# Fitting a nanobody to an FtsK gamma domain-containing protein

The site on this target, an FtsK gamma domain-containing protein from Oxalobacteraceae, mixes exposed hydrophobic side chains with acidic loops and helical arginines. A binder has to cover the greasy surface without stranding charges or backbone polar groups away from water.

Target sequence: MHTESSGAGIGAVDPLLAQACAWIGQLRCAGEEILLYPVSRLQRQFRVGYSRSCALAQALARRGEWVIGFTEDGTRFARLALPAPEVPA

Starting nanobody: QVQLQESGGGLVQPGGSLRLSCAASGFTVSKSVLSWVRQAPGEGREWVSVIFGKKGSVYYVDSVKGRFTIARDNVKNTLYLLMDSLKSDDTAVYYCAKYEVRRGGLSGPYWGQGTQVTVSS

The predicted pose of the binder on its target:
Amino acid sequence: MHTESSGAGIGAVDPLLAQACAWIGQLRCAGEEILLYPVSRLQRQFRVGYSRSCALAQALARRGEWVIGFTEDGTRFARLALPAPEVPA
Amino acid sequence: QVQLQESGGGLVQPGGSLRLSCAASGFTVSKSVLSWVRQAPGEGREWVSVIFGKKGSVYYVDSVKGRFTIARDNVKNTLYLLMDSLKSDDTAVYYCAKYEVRRGGLSGPYWGQGTQVTVSS
Repeated sequence: MHTESSGAGIGAVDPLLAQACAWIGQLRCAGEEILLYPVSRLQRQFRVGYSRSCALAQALARRGEWVIGFTEDGTRFARLALPAPEVPA
Repeated sequence: QVQLQESGGGLVQPGGSLRLSCAASGFTVSKSVLSWVRQAPGEGREWVSVIFGKKGSVYYVDSVKGRFTIARDNVKNTLYLLMDSLKSDDTAVYYCAKYEVRRGGLSGPYWGQGTQVTVSS
């Protein structure tokens, strides 16, 4: 059993989700657009296992913090939301 | 200095073909993360295709799979988008983009100025 992370009512949100959103914001402000192996990156950043990292990755995608994609040979990547450009896009 | 210059756009009938070119300078296309992005009037921008690094793994948005091919020419240091079976929905300004490799990920991109593709009967 894990720590008392839920505390709230039904369908409690992973308490790391707020920190993950903030971390994505920091990466976006630093100009990062694409992360390769985003689940592995979450595992290292937050020191959590694969299953929890997958759930966080999906939660981040549902919130629009990133979009998960796969290359044709199966490499997983995440595209961060682009900043509002002045010209082409 | 990184520079990207697109060309090869134009007016074409539905079912037609075009080849877009993106002449690159200041970096080597064969080792870079490069993409084609398009923007139709009144819409947000959409990735069309990405080619990743030296290995050259590729991604295509579903709407162009089987019709478009991304490719690199190391001799000419040029990125291409080969477009077949064009539809009116493909009408857009097409941009090539180059990402910078940094610790922790890919940043940027550097953009070209775009080339107009118009598919109309």

All structures and binding effects here are computed estimates that still need testing by experiment. Numbering is sequential along each chain, not by an antibody scheme. Each mutant is made from, and compared with, the best design so far, called the parent. Residues belong to the binder unless marked as the target's.

## CDR2 and CDR3 against the target's strands

F52→L replaces a CDR2 ring that rests on target L36, T71 and F77. The mutation is predicted to compromise affinity for the target. No reliable bound arrangement emerges; leucine probably cannot cover this surface as the broad, flat ring does.

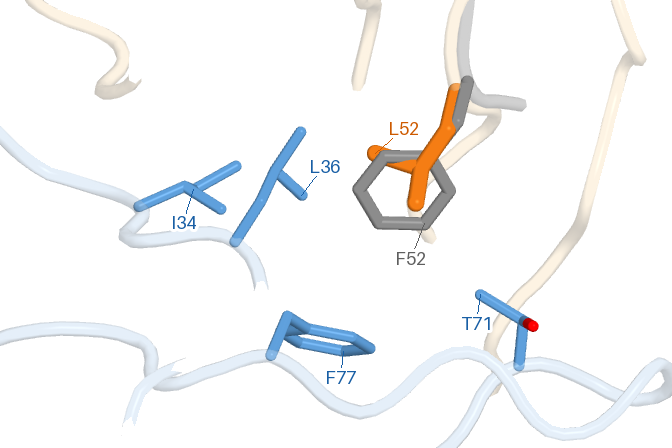
F52→L, with the old side chain gray, the new one orange, and target I34, L36, T71 and F77 blue. Only one of the repeated predictions is pictured each time, with dashes for its possible hydrogen bonds; only those that persist from model to model count as bonds in the text.

S107→A removes a hydroxyl from a CDR3 residue lying against target G31. Following this replacement, the modelled complex shows essentially unchanged binding. Alanine only grazes target G31, E32 and E33, and the hydroxyl appears dispensable. The parent keeps its serine.

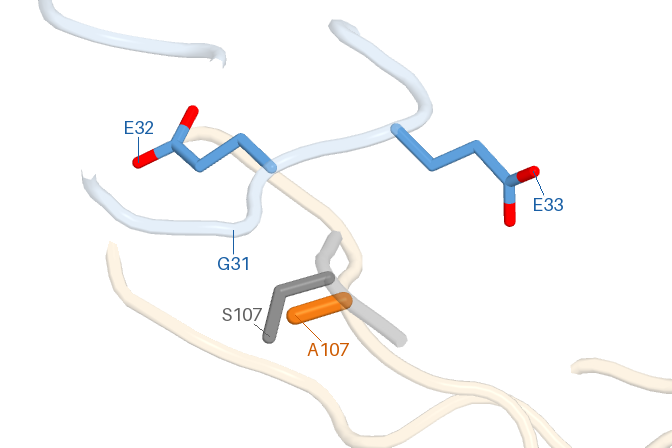
S107→A beside target G31, E32 and E33.

G104→F + G105→L + P109→D alters CDR3, where the G104 backbone hydrogen-bonds to target R41, G105 skims target E32, I34 and L35, and P109 brushes target E33. In this variant, the binder's predicted hold on the target is stronger, and it becomes the parent. F104 forms a backbone hydrogen bond with target L36 and lies against target L36 and Y37, while L105 settles onto target L27, E32 and L35. D109 has no lasting contact. L106 also reaches target L36, though G108 loses its backbone bond to target G31. Added hydrophobic burial plausibly helps, but this mutant cannot apportion credit.

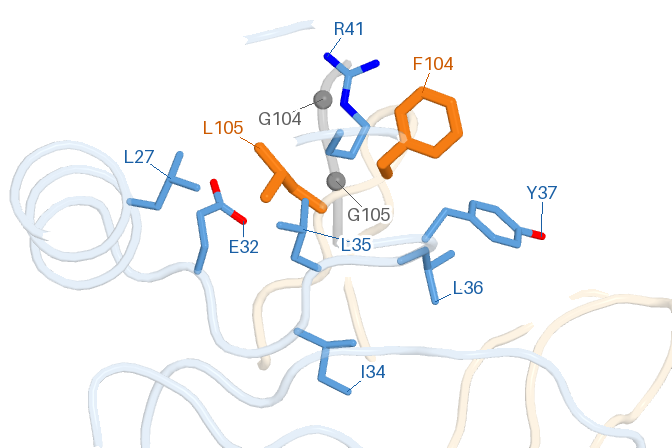
G104→F + G105→L near target L27, E32, L35, L36 and Y37, with the old binder laid onto the new pose.

## The tyrosines and the middle of CDR3

Y59→H + R102→V changes a CDR2 ring leaning on target F77 and a CDR3 arginine salt-bridged to target E32. According to the structural model, the pair greatly decreases binding. The binder can no longer be placed with confidence. The smaller, more polar ring, the missing charge, or both could be responsible.

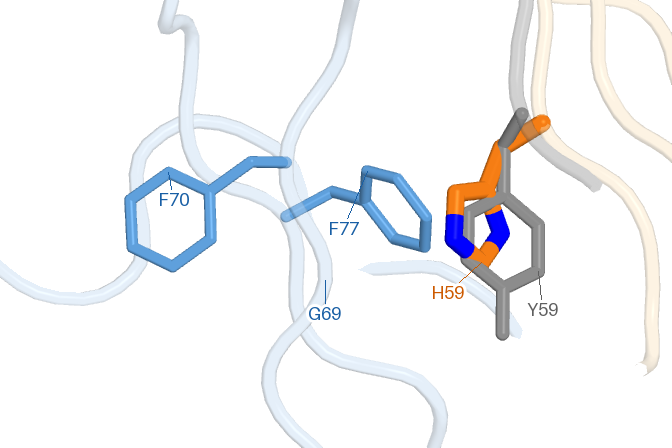
Y59→H beside target G69, F70 and F77.

Y99→N replaces a CDR3 tyrosine that covers target E33 and I34. The mutation is predicted to compromise affinity severely. No dependable complex is found, probably because a short polar amide cannot shield target I34 as the ring does.

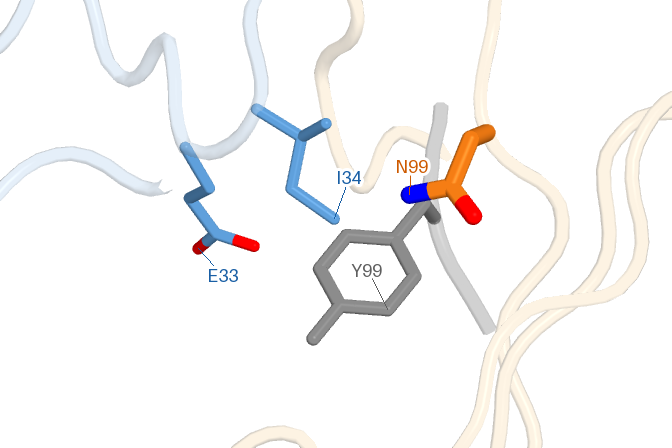
Y99→N beside target E33 and I34.

Y59→M + R102→N + L105→Q changes the ring on target F77, the salt bridge to target E32, and the leucine on target L27, E32 and L35. Following these replacements, the complex shows badly impaired computed binding. Its geometry is uncertain. Aromatic packing, charge pairing and hydrophobic burial are all at stake, and their effects cannot be separated.

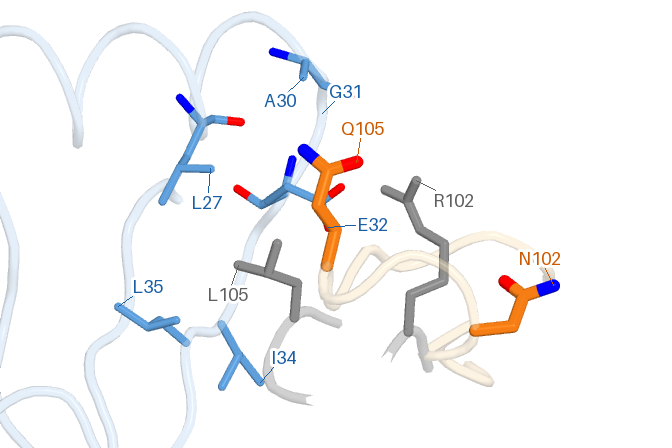
L105→Q + R102→N near target L27, E32 and L35, with the mutant laid onto the parent's pose.

F104→L + L106→R alters two residues that pair with the target's backbone. F104 bonds to target L36 and covers target L36 and Y37; L106 bonds to target E33 and I34 and covers target I34 and L36. In this variant, the predicted hold is far weaker. No trustworthy pose remains. Arginine's charge seems ill suited to those hydrophobic neighbours, although position 104 may contribute.

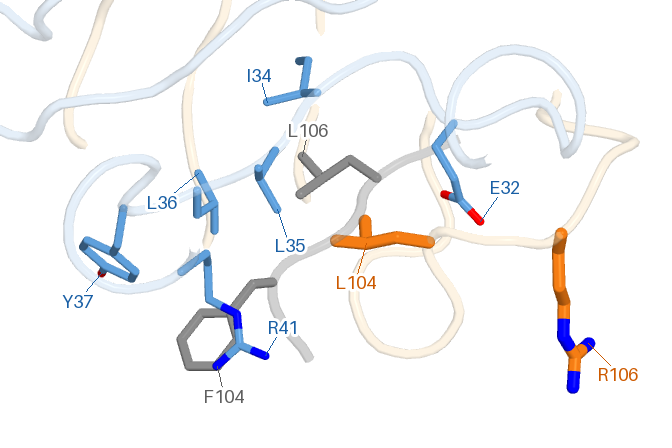
F104→L + L106→R near target I34, L35, L36 and Y37, with the mutant laid onto the parent's pose.

F104→G + G108→A removes the ring from target L36 and Y37 and adds a methyl where G108 brushes target E33. According to the model, the pair increases binding, and both replacements enter the parent. G104 retains the backbone bond to target L36, while A108 still only grazes target E33. The ring is thus unnecessary for that bond, but the contacts do not explain the gain.

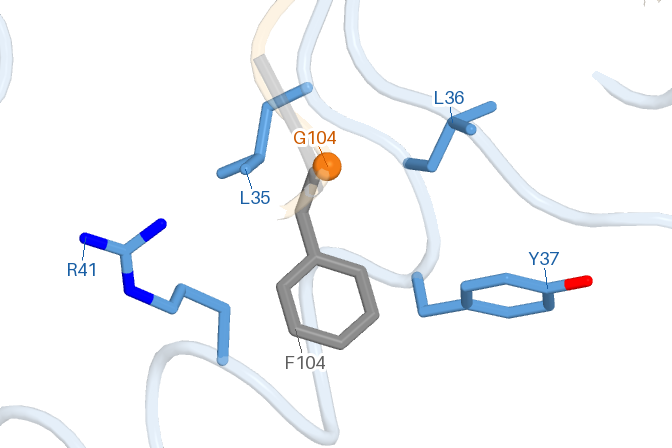
F104→G beside target L35, L36, Y37 and R41.

## The acidic rim and the hydrophobic surface

S57→L replaces a small CDR2 residue that touches target T71 and hydrogen-bonds to target D73. The mutation sharply compromises predicted affinity. Leucine contacts target T71, D73 and T75, but both the hydrogen bond and the salt bridge from K55 to target D73 disappear. Extra packing apparently cannot repay a carboxylate for losing its polar partners.

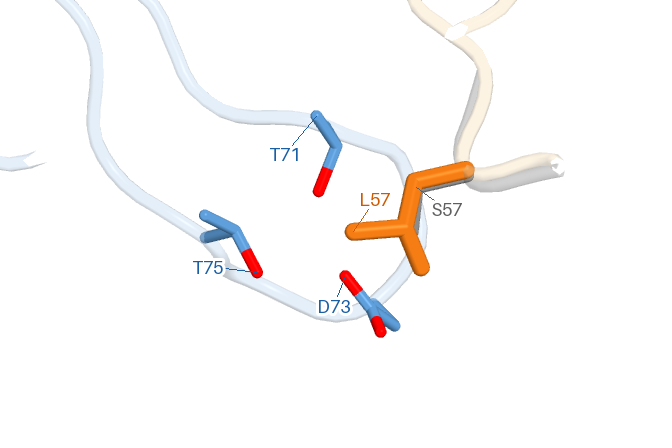
S57→L beside target T71, D73 and T75.

A108→Q lengthens a CDR3 side chain that scarcely reaches target E33. Following this replacement, the modelled complex shows impaired binding. Glutamine lies against target E33 and hydrogen-bonds to it, while F52 loses a contact it has in the parent with target I34. An exposed hydrogen bond may be worth less than the packing it disturbs.

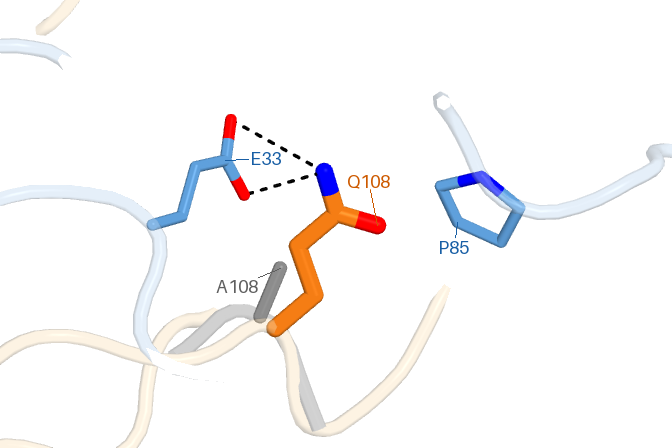
A108→Q beside target E33 and P85.

F52→N + L105→W changes the ring on target I34, L36, T71 and F77, together with the leucine on target L27, E32 and L35. In this variant, the binder's hold is expected to be much weaker. No convincing bound structure results. Asparagine probably forfeits hydrophobic cover and tryptophan may be too bulky, but neither is tested alone.

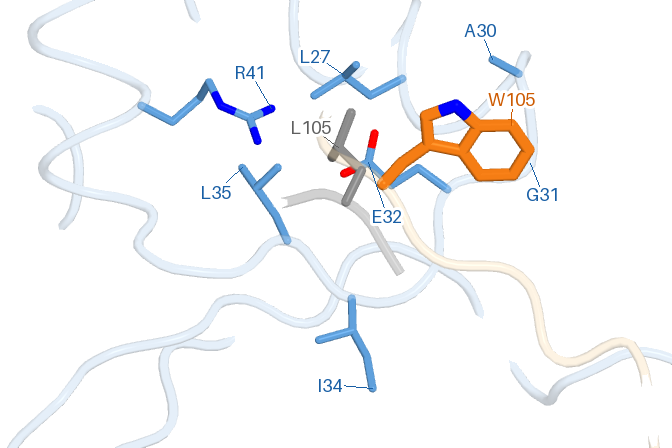
L105→W among target L27, E32, I34 and L35.

K31→D + L105→G + A108→G reverses a CDR1 charge that has no steady target partner, strips the leucine from target L27, E32 and L35, and trims the methyl near target E33. According to the model, the combination strongly decreases binding. D31 remains unengaged, and the G105 and G108 backbones bond to target E32 and E33, respectively. F52 leaves target I34, and G104 loses its backbone bond to target L36. The missing leucine is the likeliest cause.

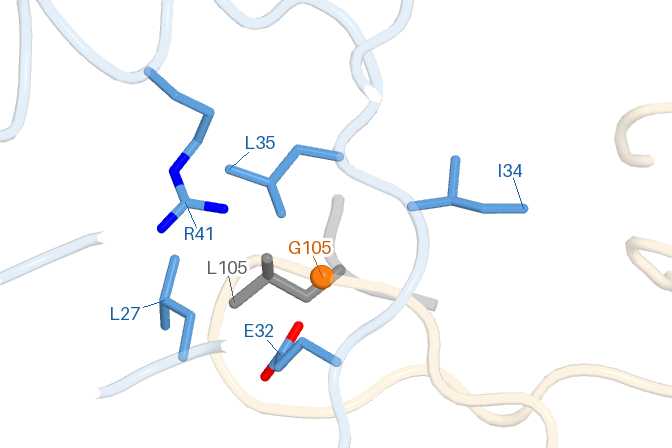
L105→G near target L27, E32, I34 and L35.

## The strand edge and the CDR2 turn

K54→S + K55→G + G104→P changes an unengaged CDR2 lysine, its neighbour salt-bridged to target D73, and the glycine bonded to target L36. The mutations are predicted to compromise affinity heavily. Neither S54 nor G55 holds a contact. P104 keeps the backbone bond and rests on target L35 and L36, and W111 gains target A84. The lost salt bridge or proline's rigidity may outweigh these additions.

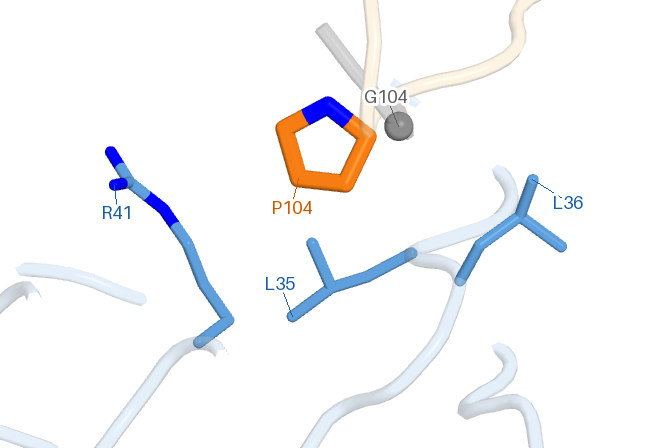
G104→P beside target L35, L36 and R41.

G104→D puts a carboxylate on the residue whose backbone pairs with target L36. Following this replacement, the complex shows improved predicted binding, and the mutant becomes the parent. Aspartate preserves the backbone bond, contacts target L35 and R41, and forms salt bridges with target R41 and R44. Matching these helical arginines with a negative charge probably explains the gain.

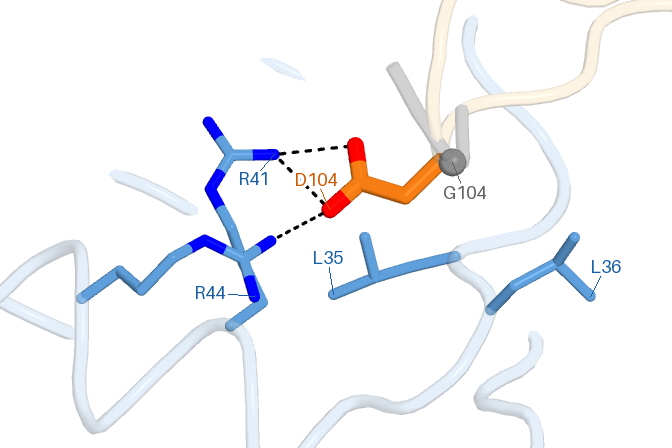
G104→D beside target L35, L36, R41 and R44.

S57→H puts a polar ring where serine touches target T71 and bonds to target D73. In this variant, the computed hold is far weaker. Histidine hydrogen-bonds to target D73 and T75, and F52 gains target Y37 and T75. However, D104 trades target L35 for target L36, and the salt bridges from K55 to target D73 and from D104 to target R41 break. The larger residue seems to shift the binder, with costs as far away as CDR3.

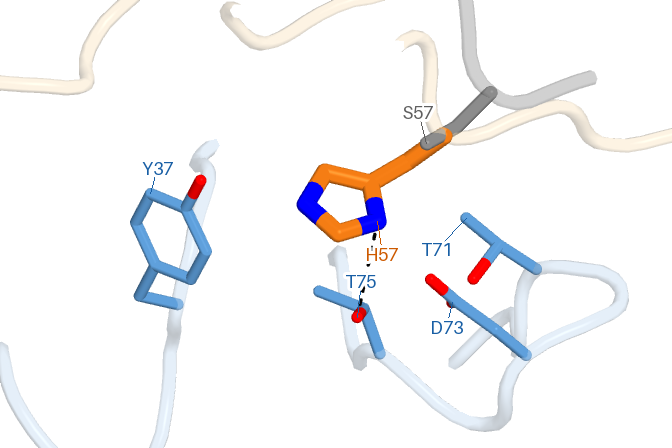
S57→H near target Y37, T71, D73 and T75.

S57→Y places a still larger ring at the same serine, beside target T71 and D73. According to the model, it greatly decreases binding. The binder finds no well-defined position, suggesting that a hydroxyl is of little use here on so bulky a side chain.

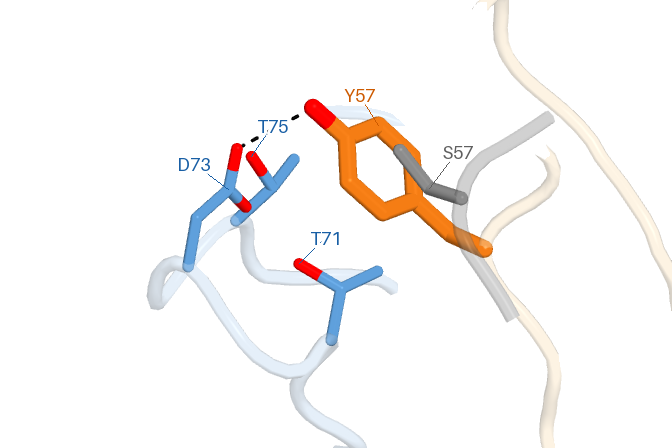
S57→Y beside target T71, D73 and T75.

L105→G, now alone, removes the side chain seated on target L27, E32 and L35. The mutation severely compromises predicted affinity. Glycine's backbone bonds to target E32, but D104 loses its backbone bond to target L36 and approaches the like charge of target E32. Framework V37 also leaves target P83. Leucine appears both to bury hydrophobic surface and to keep the loop aligned.

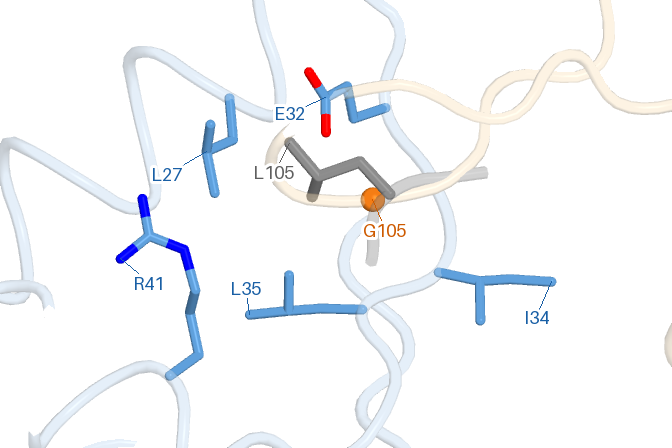
L105→G among target L27, E32, L35 and R41.

V58→T + R103→G + D104→P changes a valine that contacts and backbone-pairs with target E72, an arginine without a steady partner, and the aspartate bridging target R41 and R44. Following these replacements, the modelled complex shows greatly impaired binding. T58 keeps only its backbone bond, and G103 is unengaged. P104 rests on target L35 and L36 and retains its backbone bond but cannot form salt bridges, which likely accounts for part of the loss.

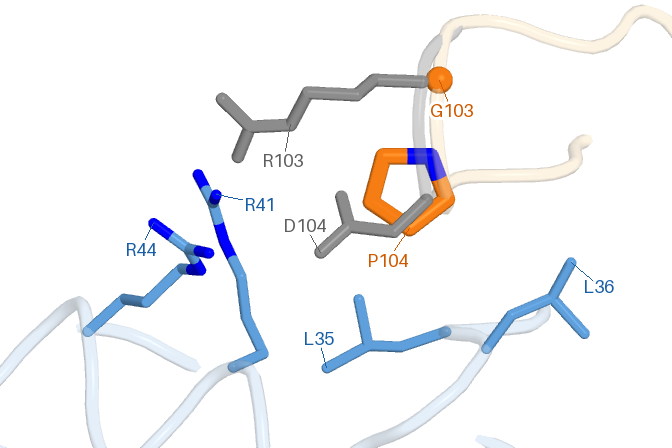
D104→P + R103→G near target L35, L36, R41 and R44.

## The whole interface

The best design carries G104→D + G105→L + G108→A + P109→D. It is predicted to bind far better than the starting nanobody, with a confidently modelled interface.

Final sequence: QVQLQESGGGLVQPGGSLRLSCAASGFTVSKSVLSWVRQAPGEGREWVSVIFGKKGSVYYVDSVKGRFTIARDNVKNTLYLLMDSLKSDDTAVYYCAKYEVRRDLLSADYWGQGTQVTVSS

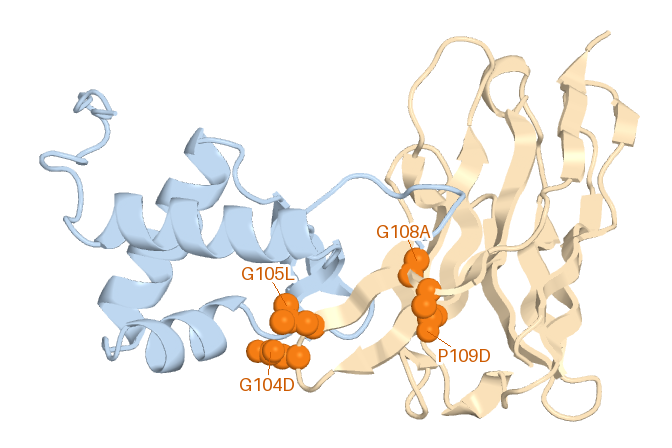
The final complex, with the target pale blue, the binder pale orange, and side chains that differ from the start as orange spheres.

The predictions favor a CDR3 whose backbone pairs with target E33, I34 and L36 through positions 104 and 106. Along that stretch they favor aspartate at 104, facing target R41 and R44, and leucine at 105, against target L27 and L35. L106 adds hydrophobic cover and R102 pairs with target E32, though neither is tested alone. Small residues suffice at 107 and 108, and the separate contributions of A108 and D109 are unresolved.

Aromatic rings are favored at 52 and 99, and probably at 59, over the surface formed by target I34, L36 and F77. Framework W47 shares that surface, and V37, R45 and W111 meet target P83, all untested. Beside target D73, the preferred arrangement is a small serine at 57 with the K55 salt bridge intact, while the V58 backbone pairs with target E72.

The predictions argue against bulk at 57, glutamine at 108, loss of the rings at 52 or 99, and removal of the leucine at 105. Several poorer mutants gain new contacts, so any added contact should be weighed against the packing, backbone bonds and charge pairs it displaces.